Researcher: An arginine sits amid the helical surface that this antibody Fv faces on Immunity protein 48, from Paenibacillaceae.

The target sequence is: MTDFLSEHKFEGLKVNHVSRELRLFSNELFELIGIRFEDTSELERQVIAAFCFGALNAIVQRDELNQPQAHALIVALLINEFKYSEKQAVDFAEDLIHATHKEYHPVMNAIIHRGIDGHYQYEKNMLDDLRSNILEVINTVKKKA

The starting Fv is: VH: QVQLQESGPGLVKPSETLSLTCTVSGFSSSFYPYHWVRQAPGKGLEWLGVIYASGVTYYNTPFTSRLTISVDTSKNQFSLKLSSVTAADTAVYYCARAPLDYMDHWGQGTLVTVSS VL: EIVLTQSPDFQSVTPKEKVTITCRASQSVSTALHWYQQKPDQSPKLLIKHASTLLSGIPSRFSGSGSGTDFTLTINSLEAEDAATYYCQQAYKWPETFGQGTKLEIK

Computed backbone of the complex, before any changes:
Amino acid sequence: MTDFLSEHKFEGLKVNHVSRELRLFSNELFELIGIRFEDTSELERQVIAAFCFGALNAIVQRDELNQPQAHALIVALLINEFKYSEKQAVDFAEDLIHATHKEYHPVMNAIIHRGIDGHYQYEKNMLDDLRSNILEVINTVKKKA
Amino acid sequence: QVQLQESGPGLVKPSETLSLTCTVSGFSSSFYPYHWVRQAPGKGLEWLGVIYASGVTYYNTPFTSRLTISVDTSKNQFSLKLSSVTAADTAVYYCARAPLDYMDHWGQGTLVTVSS
Amino acid sequence: EIVLTQSPDFQSVTPKEKVTITCRASQSVSTALHWYQQKPDQSPKLLIKHASTLLSGIPSRFSGSGSGTDFTLTINSLEAEDAATYYCQQAYKWPETFGQGTKLEIK
């Protein structure tokens, strides 16, 4: 009984720690690009969200999270930080999960991979590189390249 | 502006390992995916593989047993090693930067000849 | 592996004429199809991304169209400097692949 409850508490603390890390990462991205969330376009929000999903994939591998945990984390991020409705967040999370396969959505897949790189940059405190990374992705999707 | 420069030996003996380096200037190599593409004399372009700043790689199927692509973030460099080369591996080798799923900047290319 | 077949392999063209190059994919690549120009002794240069989006600094005489399996690169009024080999490339699926190339010469 006690060992069973301890294991479940540990899993909850790990998920909460990852949720906080992901929130801090998304907040850092908005700070680096210099645009408040409320001033972003829907396209910009979708790009930043996909980039954050890339960071989540890096954390999932690092901390050995399972797919239900990863799904719950991205849905929570989309609702709480990106202000999507529950239906929008579930639908977008499914698209993001499927886009881990290149042929589902090659552009979204590329953004997710840039987000994996972004998490590496964040962990190494390479904030100038992270800023350049996310800004180039946003500008490229908007055809500014 | 971003510049890519391939370097390495121009001549490699059969059965040995071809080794090339791509040096990136203008921007850090740590945030772009980099591709290797080759072109045999008088022939078309052949995609070899890609590396992401995280170290994730994808290789073209015929090369999975012989090809290694790696990155040295401290030197803003990434490299290609192709083992057990034959004359069929004689080509100009390009590195290229990909902001998303297209290659917008290419190096000048370096010819590698595989010959006794 | 997705095979891209270009037509024609070679074409000799008079300046100011319209040129059409086609690229056919062995299966759908959606719009993940890009066009490159390679002049003699030079590196490839990206012209068009995602089937129809012209890169900044590329002359407006170049255009691209298509989706799925059939794609077209058009040069509406050929200039002498457009003598080059043109390649399509798909980024839809690993491994990425190129067409065999279309060589344009000026008469």

Modeller: The structures and effects I describe come from a prediction model, not measurement, and real binding may differ. Numbering is sequential along each chain, which makes that target arginine Arg114. Binder residues carry VH or VL; the rest are the target's. Each round is compared with the parent sequence, the best design so far.

Researcher: VH Ser30 hydrogen-bonds to Asp129, while VL Leu55 has no lasting target contact. Is changing VH serine 30 to threonine and VL leucine 55 to aspartate likely to harm binding?

Modeller: Yes, it is predicted to be harmful. The hydrogen bond disappears, and neither new residue engages the target steadily. That loss may be responsible, but the two substitutions cannot be separated.

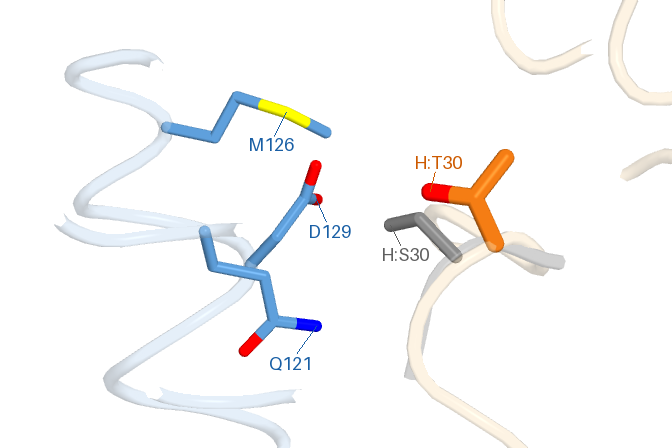
VH serine 30 to threonine near Gln121, Met126 and Asp129, with the old side chain gray, the new one orange and target residues blue. Each close-up shows one of several predicted models, with close polar atoms joined by dashes; some don't hold up in repeat predictions, and the text doesn't count them.

Researcher: VH Phe31 lies against Asp129, Ser132 and Asn133, its backbone hydrogen-bonded to Arg114. VH Tyr52 rests on His113 and Asp117. What is the impact of VH phenylalanine 31 to histidine with VH tyrosine 52 to arginine?

Modeller: Predicted binding strength falls sharply, and the Fv has no reliable placement. Arginine may be a poor replacement for a flat ring against His113, though either substitution could be responsible.

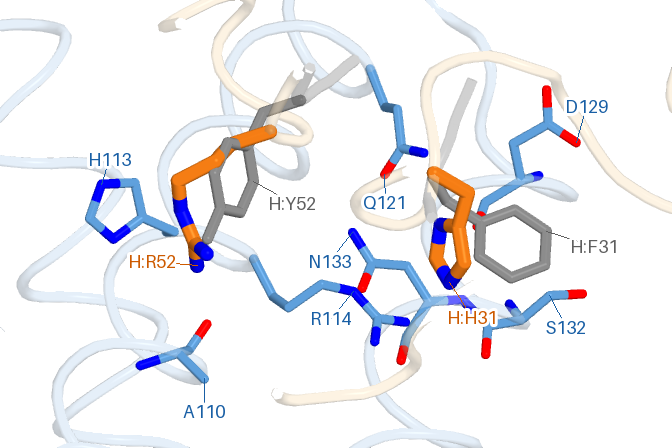
VH phenylalanine 31 to histidine and tyrosine 52 to arginine, laid onto the parent's pose near His113, Arg114 and Asn133.

Researcher: VH Asp101 only grazes Lys102, Pro106, Val107 and Ala110. Would the Fv bind better or worse after VH aspartate 101 to tyrosine?

Modeller: Far worse, by prediction, with no dependable pose. A bulky ring may not fit there, and the negative charge near Lys102 may matter despite such light contact.

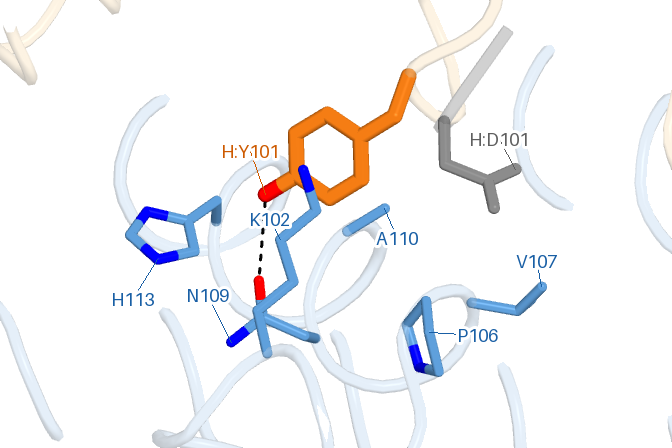
VH aspartate 101 to tyrosine beside Lys102, Pro106, Val107 and Ala110.

Researcher: VL Thr53 makes no consistent contact with the target. What does VL threonine 53 to asparagine do to binding?

Modeller: It greatly weakens modelled binding and leaves the arrangement of the complex uncertain. The contacts do not explain this.

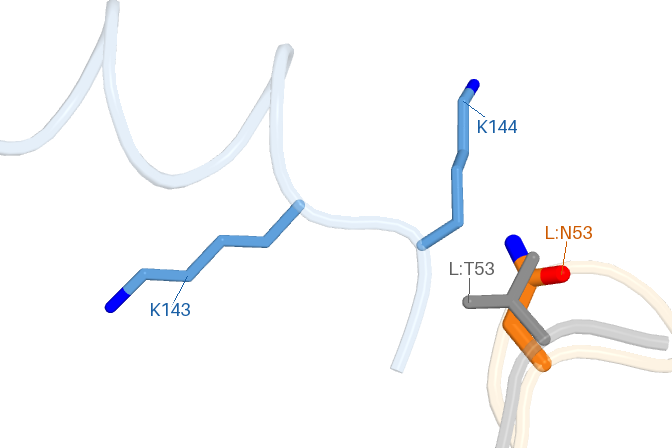
VL threonine 53 to asparagine, shown with Lys143 and Lys144.

Researcher: VH Pro33 leans on Arg114, and VH Ala53 touches Asp117, hydrogen-bonding to it through the backbone. Is VH proline 33 to glutamine with VH alanine 53 to valine likely to be harmful?

Modeller: Yes, severe harm is expected, and no convincing pose emerges. Losing proline's rigidity could loosen the loop beside Arg114, but this pair alone cannot assign blame.

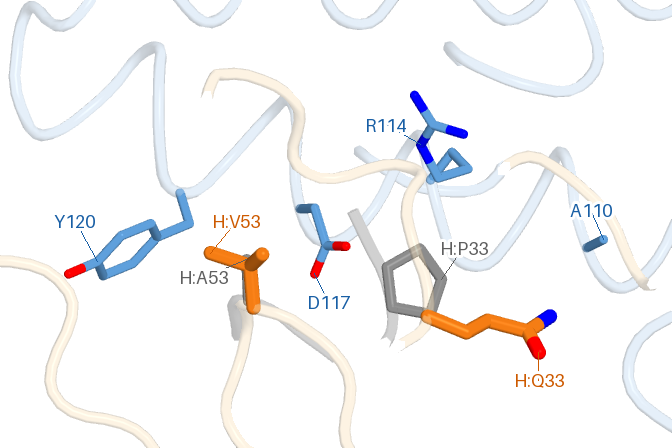
VH proline 33 to glutamine and alanine 53 to valine, laid onto the parent's pose near Arg114, Asp117 and Tyr120.

Researcher: VL Tyr92 hydrogen-bonds to the backbone of Glu103 and lies against Glu103 and Pro106. Identify the impact of VL tyrosine 92 to aspartate.

Modeller: Computed binding strength drops steeply, leaving the new contacts uncertain. Aspartate removes the ring's packing surface and probably brings a repelling negative charge close to Glu103.

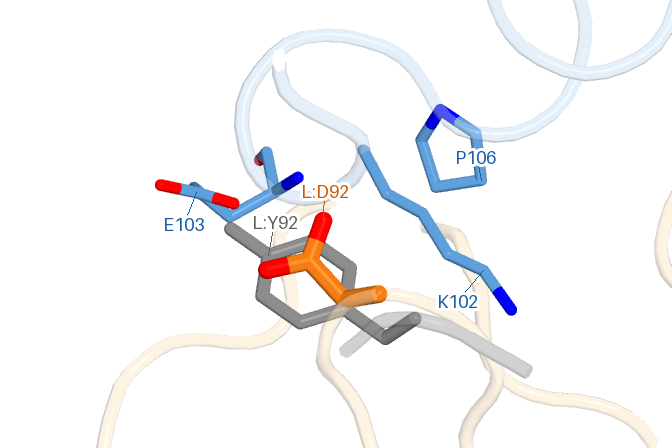
VL tyrosine 92 to aspartate beside Lys102, Glu103 and Pro106.

Researcher: VH Ala53 has Asp117 as its partner. Would binding be better or worse after VH alanine 53 to tyrosine?

Modeller: Better, as predicted, so this becomes the parent sequence. Tyrosine keeps the Asp117 contacts, reaches Tyr120, Gln121 and Met126, and hydrogen-bonds to Asp129. Filling that space seems to outweigh the packing lost elsewhere, between VH Tyr102 and Thr140 and between VL Tyr92 and Pro106.

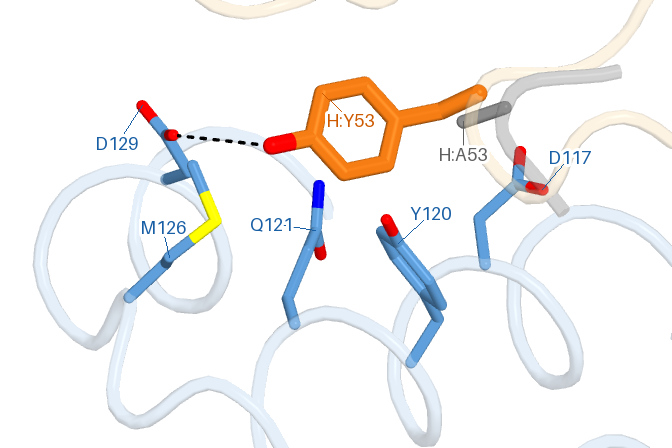
VH alanine 53 to tyrosine among Asp117, Tyr120, Gln121, Met126 and Asp129.

Researcher: In this parent, VL Lys93 just brushes Lys102 and Glu103. What does VL lysine 93 to tryptophan do?

Modeller: It weakens predicted binding greatly, and the Fv cannot be placed with confidence. A positive charge near Glu103 may be useful, or the large indole may disturb the loop.

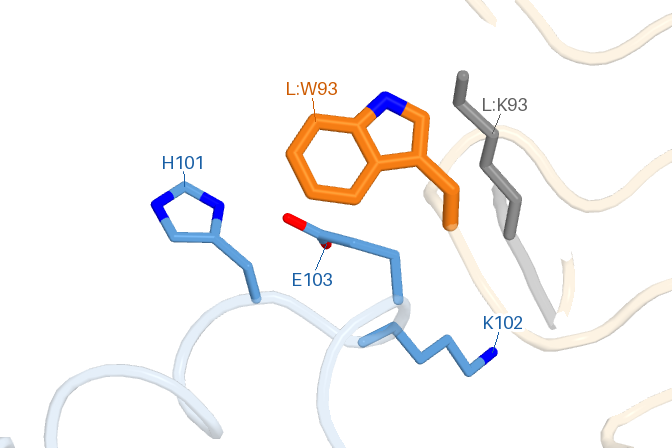
VL lysine 93 to tryptophan near His101, Lys102 and Glu103.

Researcher: VH Ser29 skims Ser132, and VH Asp101 still sits lightly against Lys102, Pro106, Val107 and Ala110. Is VH serine 29 to threonine with VH aspartate 101 to glutamate likely to hurt?

Modeller: Yes, the predicted harm is large. VH Thr29 has no stable contact, VH Glu101 keeps the light contacts except Ala110, and VL Tyr92 regains Pro106. These small shifts hardly explain the drop. Since tyrosine also fares badly, VH position 101 may need a short side chain, though the threonine could contribute.

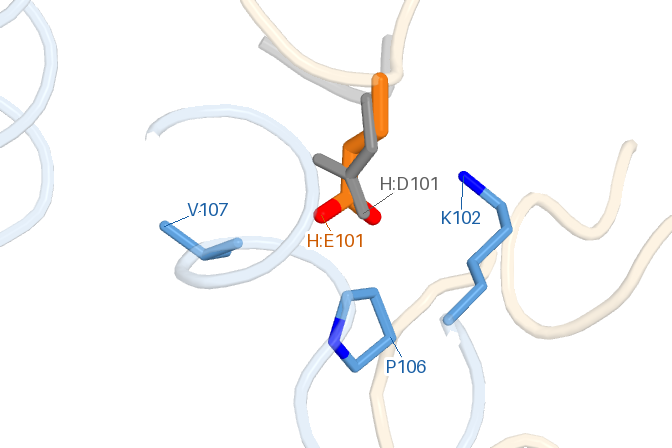
VH aspartate 101 to glutamate beside Lys102, Pro106 and Val107.

Researcher: VH Tyr58 both rests against His113 and hydrogen-bonds to it. What impact does VH tyrosine 58 to proline have?

Modeller: Expected binding strength decreases greatly, with no trustworthy pose. Proline offers neither an aromatic ring nor a hydroxyl to the histidine, and it may also distort the backbone.

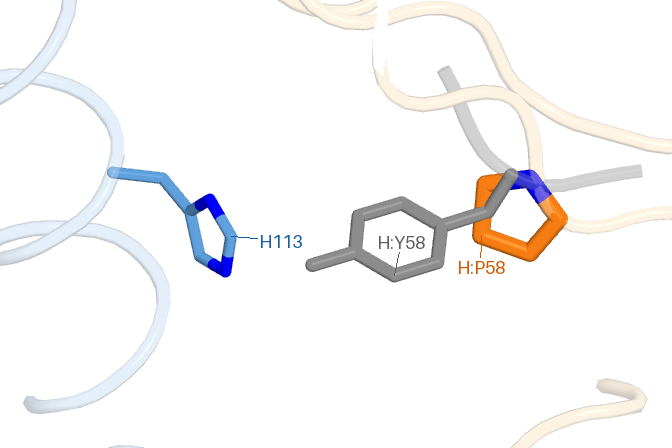
VH tyrosine 58 to proline next to His113.

Researcher: VL Trp94 lies against Lys102. Would the Fv bind better or worse after VL tryptophan 94 to threonine?

Modeller: Much worse, the prediction suggests, and its position on the target becomes unclear. Threonine is probably too small to cover the lysine's long hydrocarbon stem as an indole can.

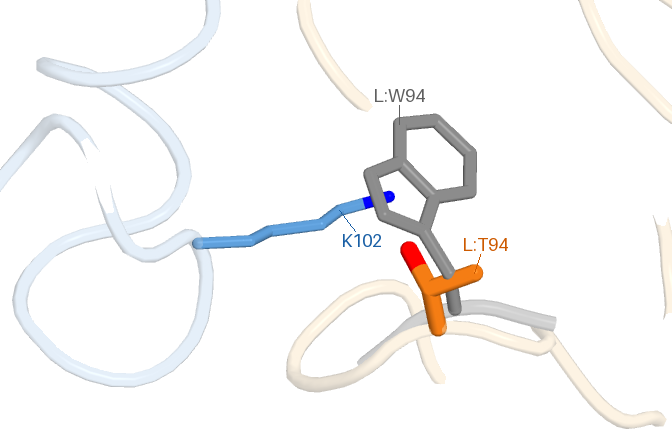
VL tryptophan 94 to threonine next to Lys102.

Researcher: VH Tyr53 touches Asp117, Tyr120, Gln121 and Met126, with hydrogen bonds to Asp117 and Asp129. What does VH tyrosine 53 to isoleucine do?

Modeller: It strengthens modelled binding and gives the new parent sequence. Isoleucine keeps the backbone bond and packing at Asp117, but gives up the reach to Met126 and Asp129. Contacts alone do not explain the gain. Perhaps a compact, branched side chain fills more space than alanine and fits more easily than tyrosine.

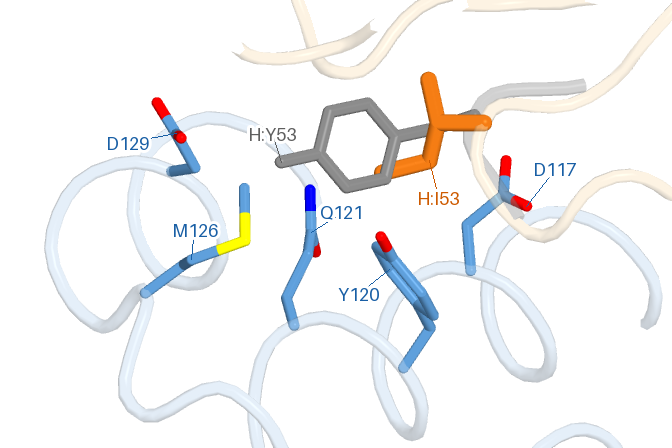
VH tyrosine 53 to isoleucine among Asp117, Tyr120, Gln121, Met126 and Asp129.

Researcher: VL Ser56 scarcely meets Ala145, and the backbone of VL Ala91 hydrogen-bonds to Lys102. Is VL serine 56 to threonine with VL alanine 91 to leucine likely to be harmful?

Modeller: Yes, very harmful in the prediction, which yields no reliable complex. Leucine might crowd the space around Lys102, but neither substitution is tested alone.

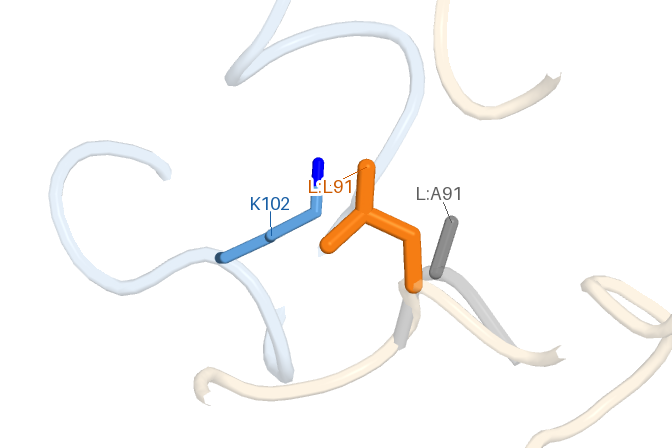
VL alanine 91 to leucine next to Lys102.

Researcher: VH Ile53 holds Asp117 through packing and its backbone bond. Identify the impact of VH isoleucine 53 to valine.

Modeller: Predicted binding strength is about the same, so isoleucine stays. Valine keeps both interactions and touches Tyr120, consistent with a preference for compact, branched side chains. This also points toward VH Gln33 as the trouble in the earlier pair containing valine.

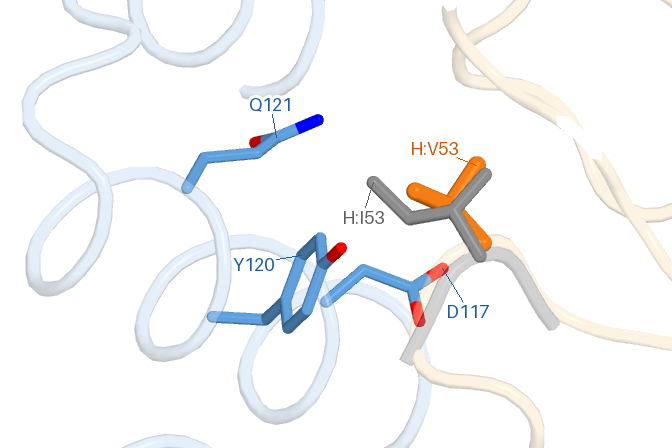
VH isoleucine 53 to valine near Asp117, Tyr120 and Gln121.

Researcher: VL Trp94 still covers Lys102. Would binding be better or worse after VL tryptophan 94 to leucine?

Modeller: Worse, as modelled, although leucine does lie against Lys102. Taken with threonine, this suggests that hydrophobic bulk helps but a broad aromatic face suits the lysine better.

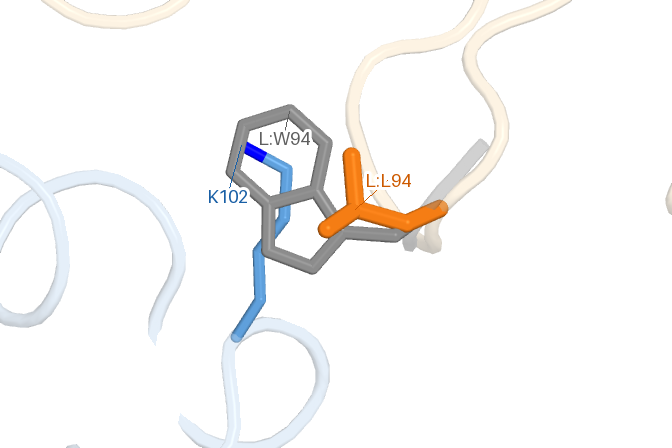
VL tryptophan 94 to leucine next to Lys102.

Researcher: VH Phe31 now touches Ser132, Asn133 and Glu136, with its backbone bonded to Arg114. VH Tyr32 rests on Glu136 and hydrogen-bonds to it. What does VH phenylalanine 31 to serine with VH tyrosine 32 to glycine do?

Modeller: It strengthens predicted binding, and both substitutions enter the parent sequence. VH Ser31 hydrogen-bonds to Gln121 and touches Asn133, while VH Gly32 takes over the backbone bond to Arg114. Framework residue VH Thr73 gains a hydrogen bond to Tyr120. VH Arg97 forms a salt bridge with Glu136, though it also nears the like-charged Arg114. Removing both rings may let the loop settle differently and open Glu136 to a charged partner, but the credit belongs to the pair.

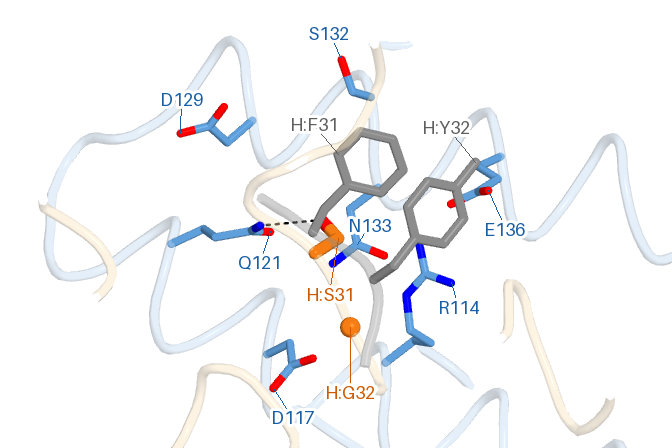
VH phenylalanine 31 to serine and tyrosine 32 to glycine near Arg114, Gln121, Asn133 and Glu136.

Researcher: VH Ser31 has Gln121 and Asn133 as partners. Is VH serine 31 to threonine likely to harm binding?

Modeller: No, it is predicted to be neutral, and serine stays. Threonine keeps both partners and adds packing against Arg114, while VH Leu100 loses touch with Ile111. Either small hydroxyl side chain seems to serve.

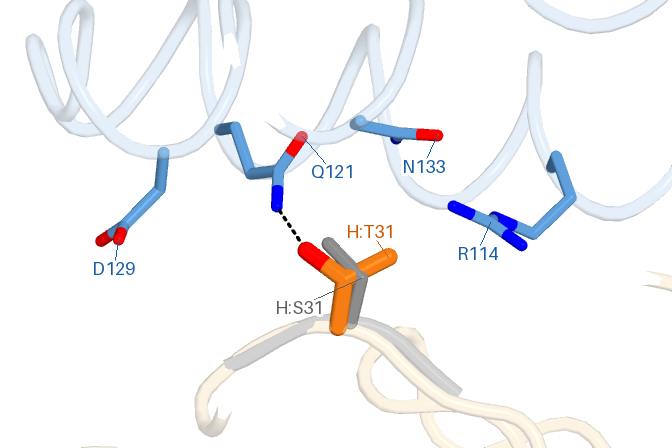
VH serine 31 to threonine near Arg114, Gln121, Asp129 and Asn133.

Researcher: Which design ranks best overall?

Modeller: The one carrying VH Ser31, VH Gly32 and VH Ile53, with VL unchanged. It ranks far above the start, and its interface is confidently predicted.

Its sequence is: VH: QVQLQESGPGLVKPSETLSLTCTVSGFSSSSGPYHWVRQAPGKGLEWLGVIYISGVTYYNTPFTSRLTISVDTSKNQFSLKLSSVTAADTAVYYCARAPLDYMDHWGQGTLVTVSS VL: EIVLTQSPDFQSVTPKEKVTITCRASQSVSTALHWYQQKPDQSPKLLIKHASTLLSGIPSRFSGSGSGTDFTLTINSLEAEDAATYYCQQAYKWPETFGQGTKLEIK

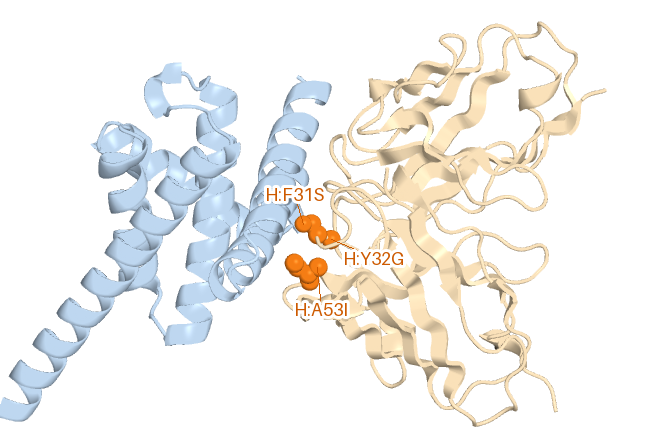
The whole final complex, with the target pale blue, the binder pale orange and side chains that differ from the start as orange spheres.

Researcher: What does this target want from a binder?

Modeller: The predictions favor meeting Arg114 with backbone hydrogen bonds from VH Gly32 and VH Pro99, while VH Arg97 pairs with Glu136. That glycine goes with serine or threonine at VH position 31, reaching Gln121. Asp117 suits isoleucine or valine at VH position 53, alongside hydrogen bonds from VH Ser54. His113 takes the rings of VH Tyr52 and VH Tyr58, and VH Leu100 supplies hydrophobic cover for Ala110, Ile111 and Thr140.

Around Lys102, they favor the aromatic face of VL Trp94, the negative charge of VL Glu96 and the backbone of small VL Ala91, with VL Tyr92 against Glu103. They disfavor an acid at VL position 92, smaller side chains at VL position 94, proline at VH position 58, and large rings at VH position 101 or VL position 93. They also favor keeping VL Thr53 and probably VH Pro33. As that threonine shows, a residue without steady target contact is not necessarily free to change.